A nanobody against a possible N-acylneuraminate cytidylyltransferase

The surface this nanobody covers is mostly helical, with neighbouring loops at its edges, and it mixes charged side chains with a few nonpolar ones. It belongs to a possible N-acylneuraminate cytidylyltransferase from Pasteurellaceae, and the sequence shown may be a single domain of that protein.

Target sequence: MLTDQDIFNRYQVKKAEFEKQADITLVGHSLFDMWSDISPEIQLRGKRVANLGISGVSARQYLDVIIKPQLINYLGKKVFIFLGVNDIVKEPEYSHAKVLDWICDIWQALVKISPESEFFLLEATPVNNIATTDNSSIMALNDYLRENCPERLTFIDTWQDFVGKDGKLDLTLCTDGLHFNRKGYEVLTRKLTQYL

Starting nanobody (VHH, 117 residues): QLQLVESGGGLVQAGGSLRLSCTASGSKGPMGWFRQGPGKEREFVASISANGSSTYYVDSVKGRFTISRDNAKNTLYLQMNSLKSEDTAVYYCAAISLEDYEGPLHWGKGTRVTVSS

Predicted complex (target, then binder):
């Protein structure tokens, strides 16, 4: 599991992206971060995108390593947050309430940076045959976050867009039962475009 | 299997220039340069976005160093001008790999730059 220092080192490689002024800002973990490997120039409806995803990061780590030290200085008009799933396996203090607290602290700090932006929280997506995480745990977290998000943090349902007939992540959309392939990112593009 | 191979280091007099290269198979995401001087911790130098459009430099090298990339060749560059003795270090390129997203950053073995006065 990645330490806080590992997360900071990954941020440093991405400092150019963190300083990028764009229309859309992506805050999250590997499912955002790895999008840049597949599409080095992410564009959503022709808008410029800043990808501030850090692979392997938990919501607690994003808060402590990135947000509290004030390493984000620029935000687009639309800010999508995709965090929480890694906390299930990484954080000894994990609970649904703790993840909500960490995400809300992140969101409040981002609102302070850019009060005019719109903020969205993405539902964690399903997995398929992942030894450390199961869909029942992810769904329980999703249900809690959906019911308890602040009014100005809009929850985006994603599960049905990615789940296959067997109730698990559609294997045509991923490389390993968790991480998206190009088709998976086409689905994500269509979903995020609905909120632009 | 991300593989990073640095080259272009050497001995240069103060005020001189060197161009470092890093061939990076397996990653098209953001990349960066770090360096480790004698008796010092490894420190960040510069980073570049995945498509090459955005760059960032630490203050001590800004205006003297230029990071760039050629994605068709999977190659990262660091043009170092107006070199100073404090630039003496082993220079490393770094990247994040899809295949090893839970591990530490991938680093090359480094290339040594020595700036003589």

All structures and binding outcomes here come from prediction, and none has been measured. Residues are numbered sequentially along each chain, without an antibody numbering scheme. Each mutant carries one change in the binder and is compared with the parent sequence, meaning the best design so far.

We begin with p.Ser49Asn, at a serine that only grazes target Ala16 and Glu17. Once this change is made, the binder is predicted to grip the target about as tightly as the parent sequence does. The asparagine rests against Glu17 and hydrogen-bonds to it, while binder Ala50 reaches target Ser36 and binder Ser54 bonds to the backbone of target Ala16. A new hydrogen bond may do little more than replace one to water. Ser49 stays.

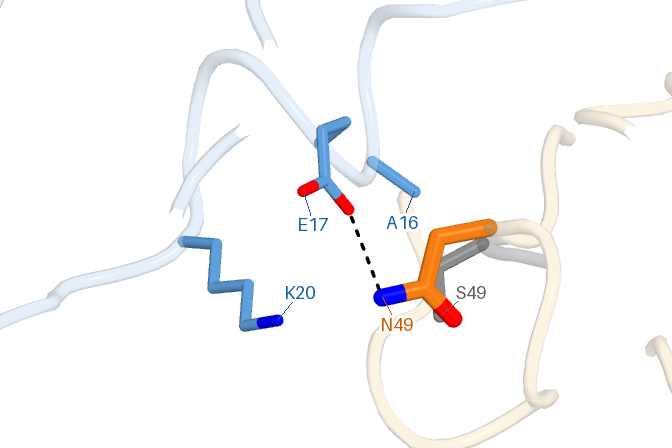
The p.Ser49Asn change, with the old side chain in gray, the new one in orange, and target Ala16, Glu17 and Lys20 in blue. These views use one predicted model apiece and draw its polar contacts as dashes; a bond that most other predictions lack is treated as absent in the text.

The change p.Ser27Ile replaces a serine with no lasting contact to the target. This mutant is expected to bind about the same. Isoleucine finds no steady partner either, so its nonpolar surface presumably goes unused, and the change is not kept.

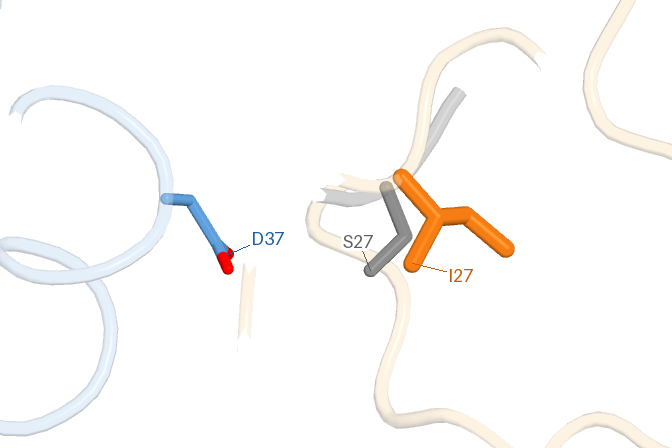
The p.Ser27Ile change, shown with target Asp37.

In p.Pro30Lys, the residue replaced lies against target Val13 and Lys14. Bearing this substitution, the binder is predicted to bind far less strongly. No reliable bound arrangement emerges, so we can only infer the cause: lysine gives up the compact, rigid ring and could bring a positive charge near target Lys14. Pro30 stays.

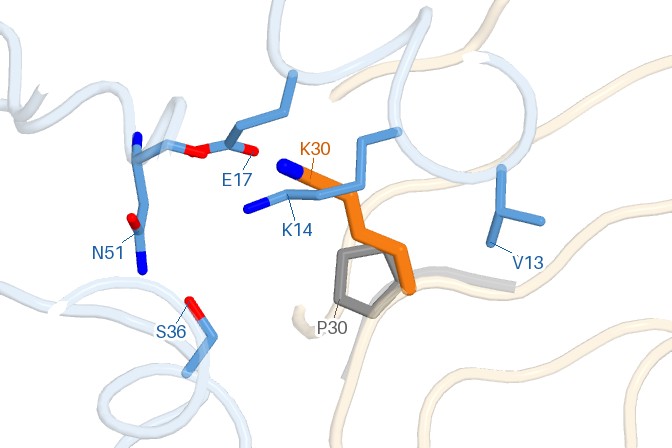
The p.Pro30Lys mutant laid onto the parent's pose, with target Val13, Lys14, Glu17, Ser36 and Asn51.

Next door, p.Gly29Asp alters a glycine whose backbone hydrogen-bonds to target Asp37. With this change, the modelled grip is looser than that of the parent sequence. The backbone bond is gone, the new carboxylate sits close to that of Asp37, and binder Ala50 leaves target Pro40. Repulsion between like charges is the likely cost, and glycine is retained.

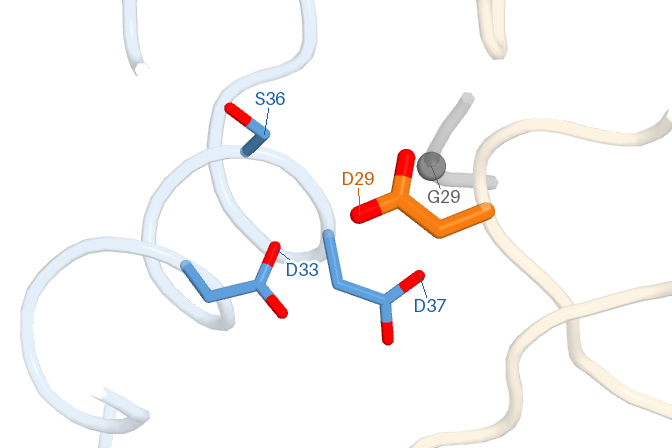
The p.Gly29Asp change, with target Asp33, Ser36 and Asp37.

The change p.Ile48Trp enlarges a residue that just brushes target Val13 and Ala16. For this mutant, computed binding is about the same. Tryptophan touches those residues no more closely. Elsewhere, binder Tyr101 gains a hydrogen bond to target Asp37 and contact with target Ser55, while binder Gly29, Pro30 and Ala50 lose their respective contacts with target Asp37, Val13 and Pro40. The gains and losses may cancel, and Ile48 stays.

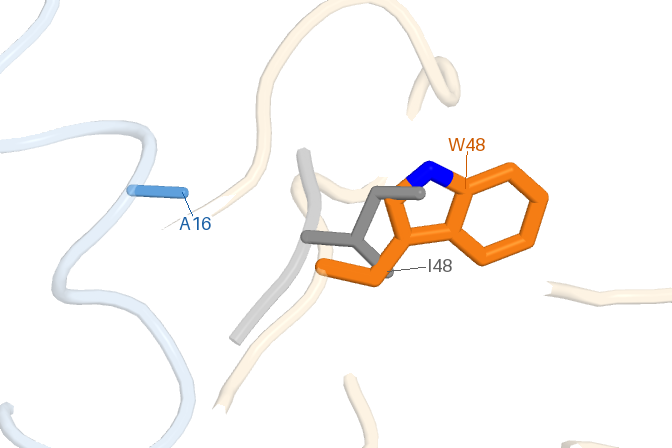
The p.Ile48Trp change, with target Ala16.

Now consider p.Asn51Ser, where the binder's asparagine leans on target Pro40. Carrying this substitution, the binder is predicted to bind more strongly. Serine keeps the Pro40 contact and also meets target Glu41, forming a hydrogen bond. Binder Ser53 bonds to Glu41 as well, and binder Ala50 settles against target Ser36. The shorter side chain probably lets this loop present its hydroxyls to the carboxylate, a good hydrogen-bond acceptor. This mutant becomes the parent sequence.

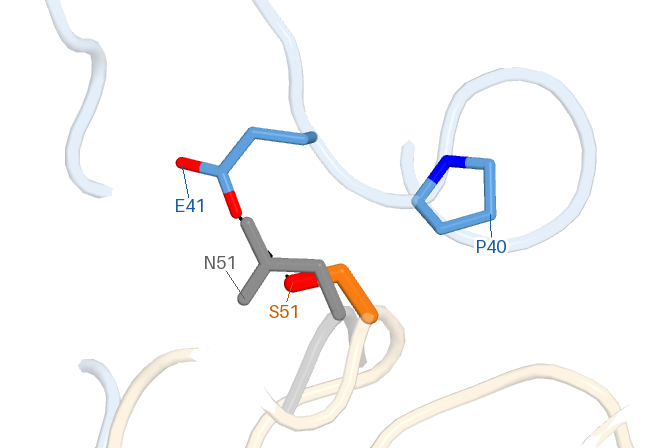
The p.Asn51Ser change, with target Pro40 and Glu41.

The change p.Lys28Thr removes a lysine that, in this parent, only skims target Ser36 and Asp37. Once it is made, the binder is expected to hold on about as tightly as before. Threonine has no steady target contact. Nearby contacts shuffle: binder Gly29 loses its bond to target Asp37, for example, and the hydrogen bond from binder Ser47 moves along the target backbone from Ala16 to Val13. The lysine's charge seems to matter little, but the change is not adopted.

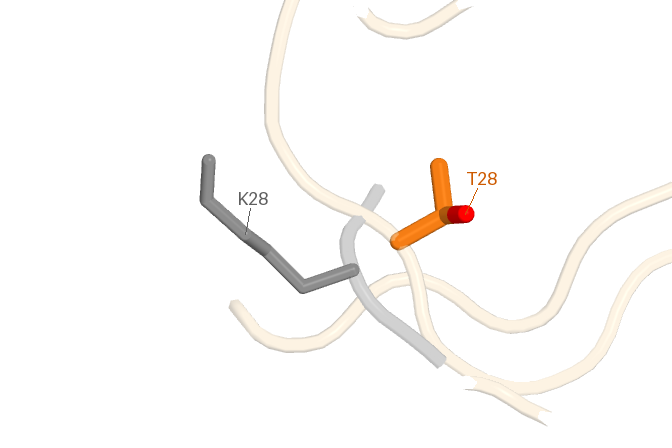
The p.Lys28Thr change, with the old binder laid onto the new pose and no target residue near enough to draw.

With p.Ser47Tyr we alter a serine that sits against target Val13 and hydrogen-bonds to the backbone of target Ala16. The prediction for this mutant is much worse binding, and the complex cannot be placed with confidence. A serine so close to the target's main chain probably leaves no room for an aromatic ring. Ser47 stays.

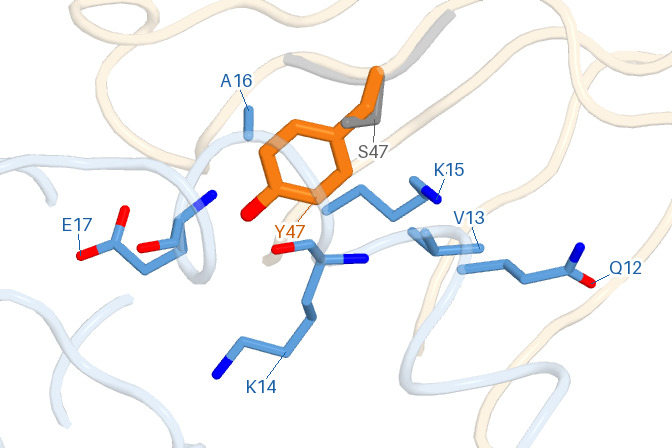
The p.Ser47Tyr mutant laid onto the parent's pose, with target Gln12 through Glu17.

In p.Gly32Phe, the original glycine makes only faint contact with target Val13. Bearing phenylalanine here, the binder is computed to bind far less strongly. There is no dependable pose from which to read new contacts. Glycine plausibly leaves a space that the target helix needs, so a residue with little contact can still matter. The change is dropped.

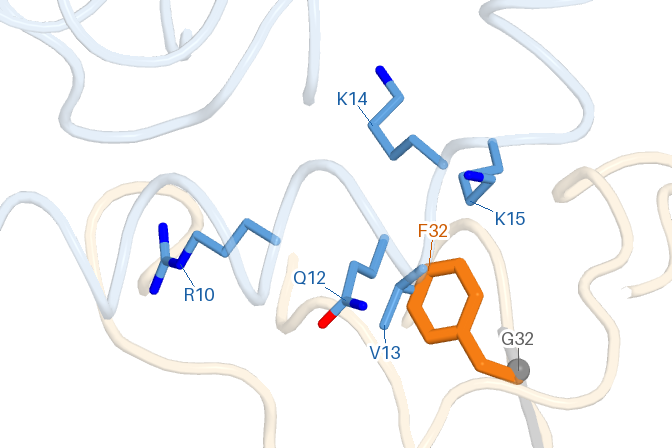
The p.Gly32Phe mutant laid onto the parent's pose, with target Arg10 and Gln12 through Lys15.

The change p.Tyr56Met replaces a ring lying across target Lys15, Ala16 and Glu19. After this change, the predicted grip is about as tight as that of the parent sequence. Methionine covers the same residues, while binder Ser47 shifts its packing from target Val13 to Lys15 and bonds to the backbone of both. A long nonpolar side chain apparently serves as well as the ring. Tyr56 is retained.

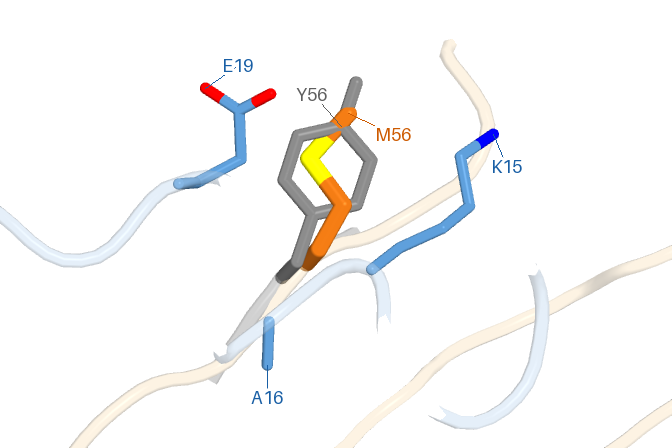
The p.Tyr56Met change, with target Lys15, Ala16 and Glu19.

We return to binder position 48 with p.Ile48Val, trimming the isoleucine that grazes target Val13 and Ala16. This mutant is modelled as binding about the same. Valine makes the same marginal contacts. Since neither a larger nor a smaller residue shifts the outcome, this side chain probably contributes little to the interface. Isoleucine stays.

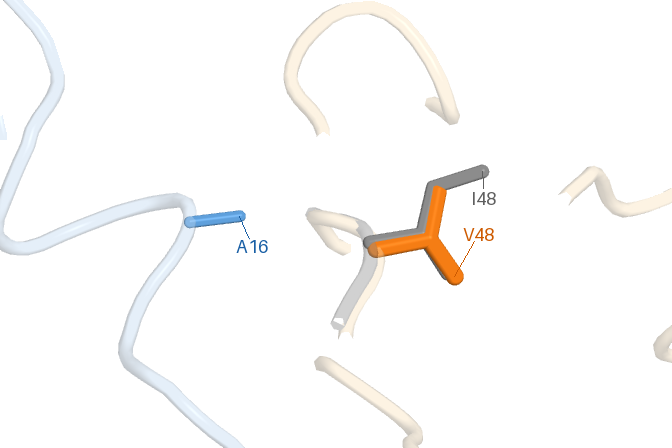
The p.Ile48Val change, with target Ala16.

In p.Glu102Ser, the glutamate being replaced lightly touches target Leu2 and Arg10. With this substitution, the binder's predicted binding strength is essentially unchanged. Serine brushes only Leu2, and binder Ala50 loses contact with target Ser36. Any attraction between the glutamate and Arg10 appears to be worth little in this parent. Glu102 is kept.

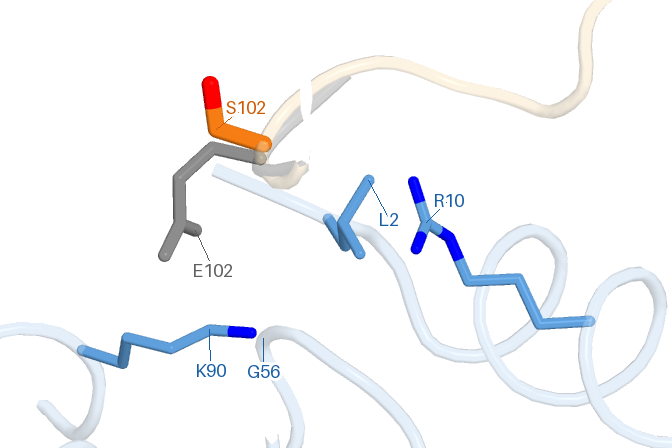
The p.Glu102Ser change, with target Leu2, Arg10, Gly56 and Lys90.

The change p.Ile96Ala shortens a side chain that presses against target Arg10. Once it is made, the binder is predicted to grip more tightly than the parent sequence does. Alanine scarcely reaches Arg10 and no new contact appears, so the contacts do not explain the gain. Perhaps a bulky, branched hydrocarbon is an awkward neighbour for the charged arginine. Ala96 joins Ser51 in the parent sequence.

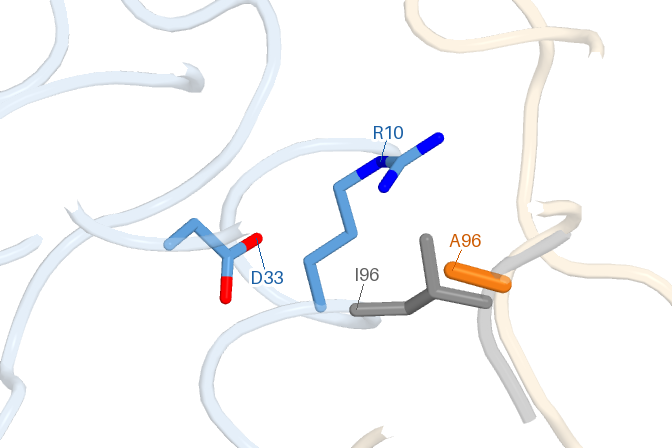
The p.Ile96Ala change, with target Arg10 and Asp33.

With p.Pro30Gly we remove the ring that rests on target Val13 and Lys14. This mutant is expected to bind far worse. Glycine keeps only a faint touch on Val13, and binder Ala50 comes away from target Ser36. Taken with the lysine mutant, this suggests that proline supplies both a close-fitting surface and a restrained backbone. Pro30 stays.

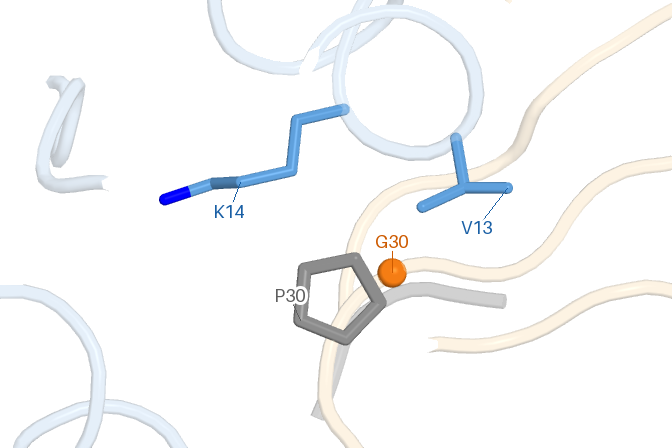
The p.Pro30Gly change, with target Val13 and Lys14.

In p.Ala94Val, the alanine is just within reach of target Val13. Bearing valine, the binder is computed to bind with about the same strength. The larger side chain makes fuller contact with Val13, but binder Ala50 and Leu98 lose contact with target Ser36 and Asp37, respectively. Better packing in one place may be paid for in another, and Ala94 is retained.

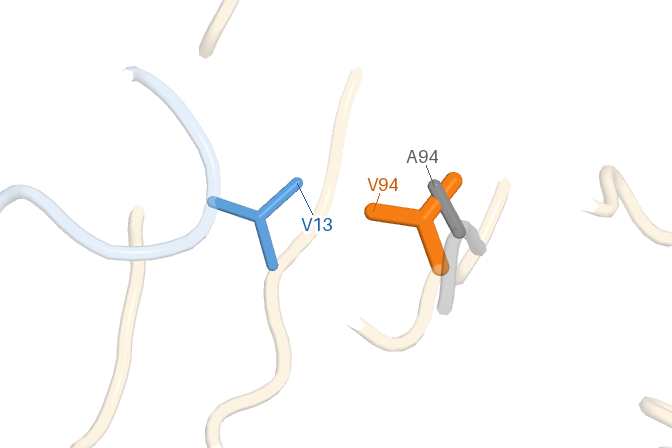
The p.Ala94Val change, with target Val13.

The change p.Ser47Thr adds a methyl group to the serine that contacts target Val13 and bonds to the backbone of target Ala16. With it in place, the predicted grip is far looser than that of the parent sequence. Threonine touches target Val13, Lys15 and Ala16 and bonds to the Val13 backbone instead, while binder Ala50 loses target Ser36. Similar shifts accompany p.Lys28Thr at no clear predicted cost, so they alone do not explain the drop. As with tyrosine, crowding is a plausible cause. Ser47 stays.

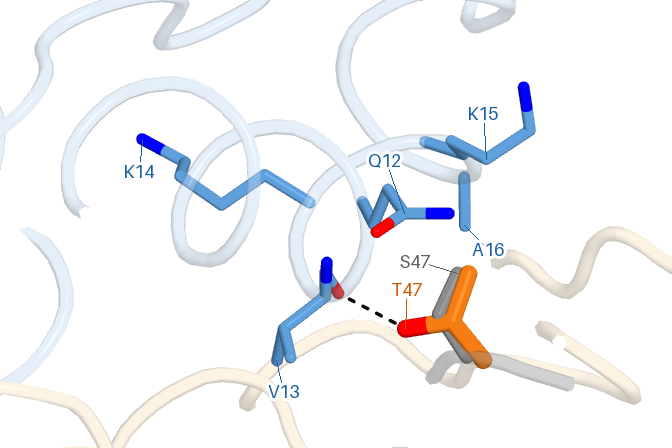
The p.Ser47Thr change, with target Gln12 through Ala16.

In p.Ala96Asn, we replace the alanine that hardly reaches target Arg10. The prediction for this mutant is better binding. Asparagine restores packing against Arg10, although no hydrogen bond to it is seen. Isoleucine also packs there yet ranks below alanine, so the likely advantage is contact made by a polar side chain, better suited to a charged neighbour. The change is carried forward.

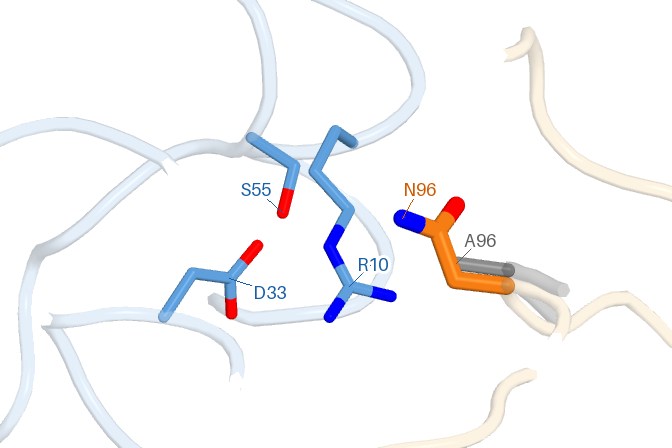
The p.Ala96Asn change, with target Arg10, Asp33 and Ser55.

The best design overall thus differs from the start by p.Asn51Ser and p.Ile96Asn. It is predicted to bind far better than the starting nanobody, and its interface is modelled with confidence.

Final sequence: QLQLVESGGGLVQAGGSLRLSCTASGSKGPMGWFRQGPGKEREFVASISASGSSTYYVDSVKGRFTISRDNAKNTLYLQMNSLKSEDTAVYYCAANSLEDYEGPLHWGKGTRVTVSS

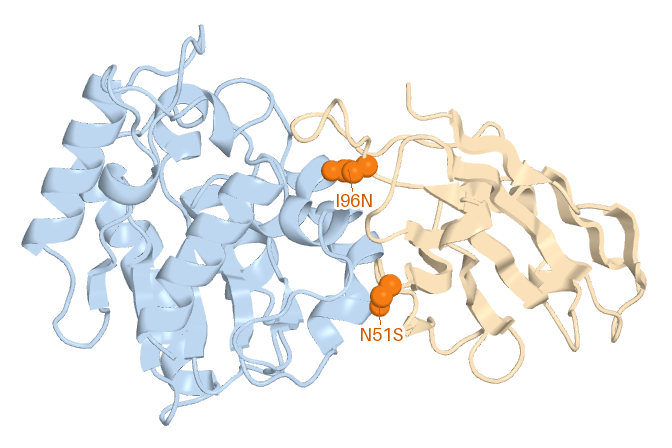
The whole final complex, with the target in pale blue, the binder in pale orange, and the side chains that differ from the start as orange spheres.

What, then, does this target want from a binder? The predictions favor a close fit around the target helix that carries Val13, made by binder Pro30, Phe34, Phe44, Ser47, Tyr56 and Leu105. Of the binder positions varied, the most sensitive call for a rigid proline at 30, a small serine at 47 and glycine rather than a bulky ring at 32. Position 56 accepts tyrosine or methionine, and positions 27, 28, 48, 49 and 94 tolerate the changes tried. Binder Glu102 hydrogen-bonds to target Ser30, His179 and the Gly56 backbone in the final model, though serine does about as well in an earlier parent.

The predicted gains come from modest polar side chains beside target charges: serine at binder position 51, bonding to target Glu41 together with binder Ser53, and asparagine at binder position 96, against target Arg10. The predictions disfavor isoleucine at 96, added bulk at 32 or 47, loss of the proline at 30, and a negative charge at 29, where the binder approaches target Asp37.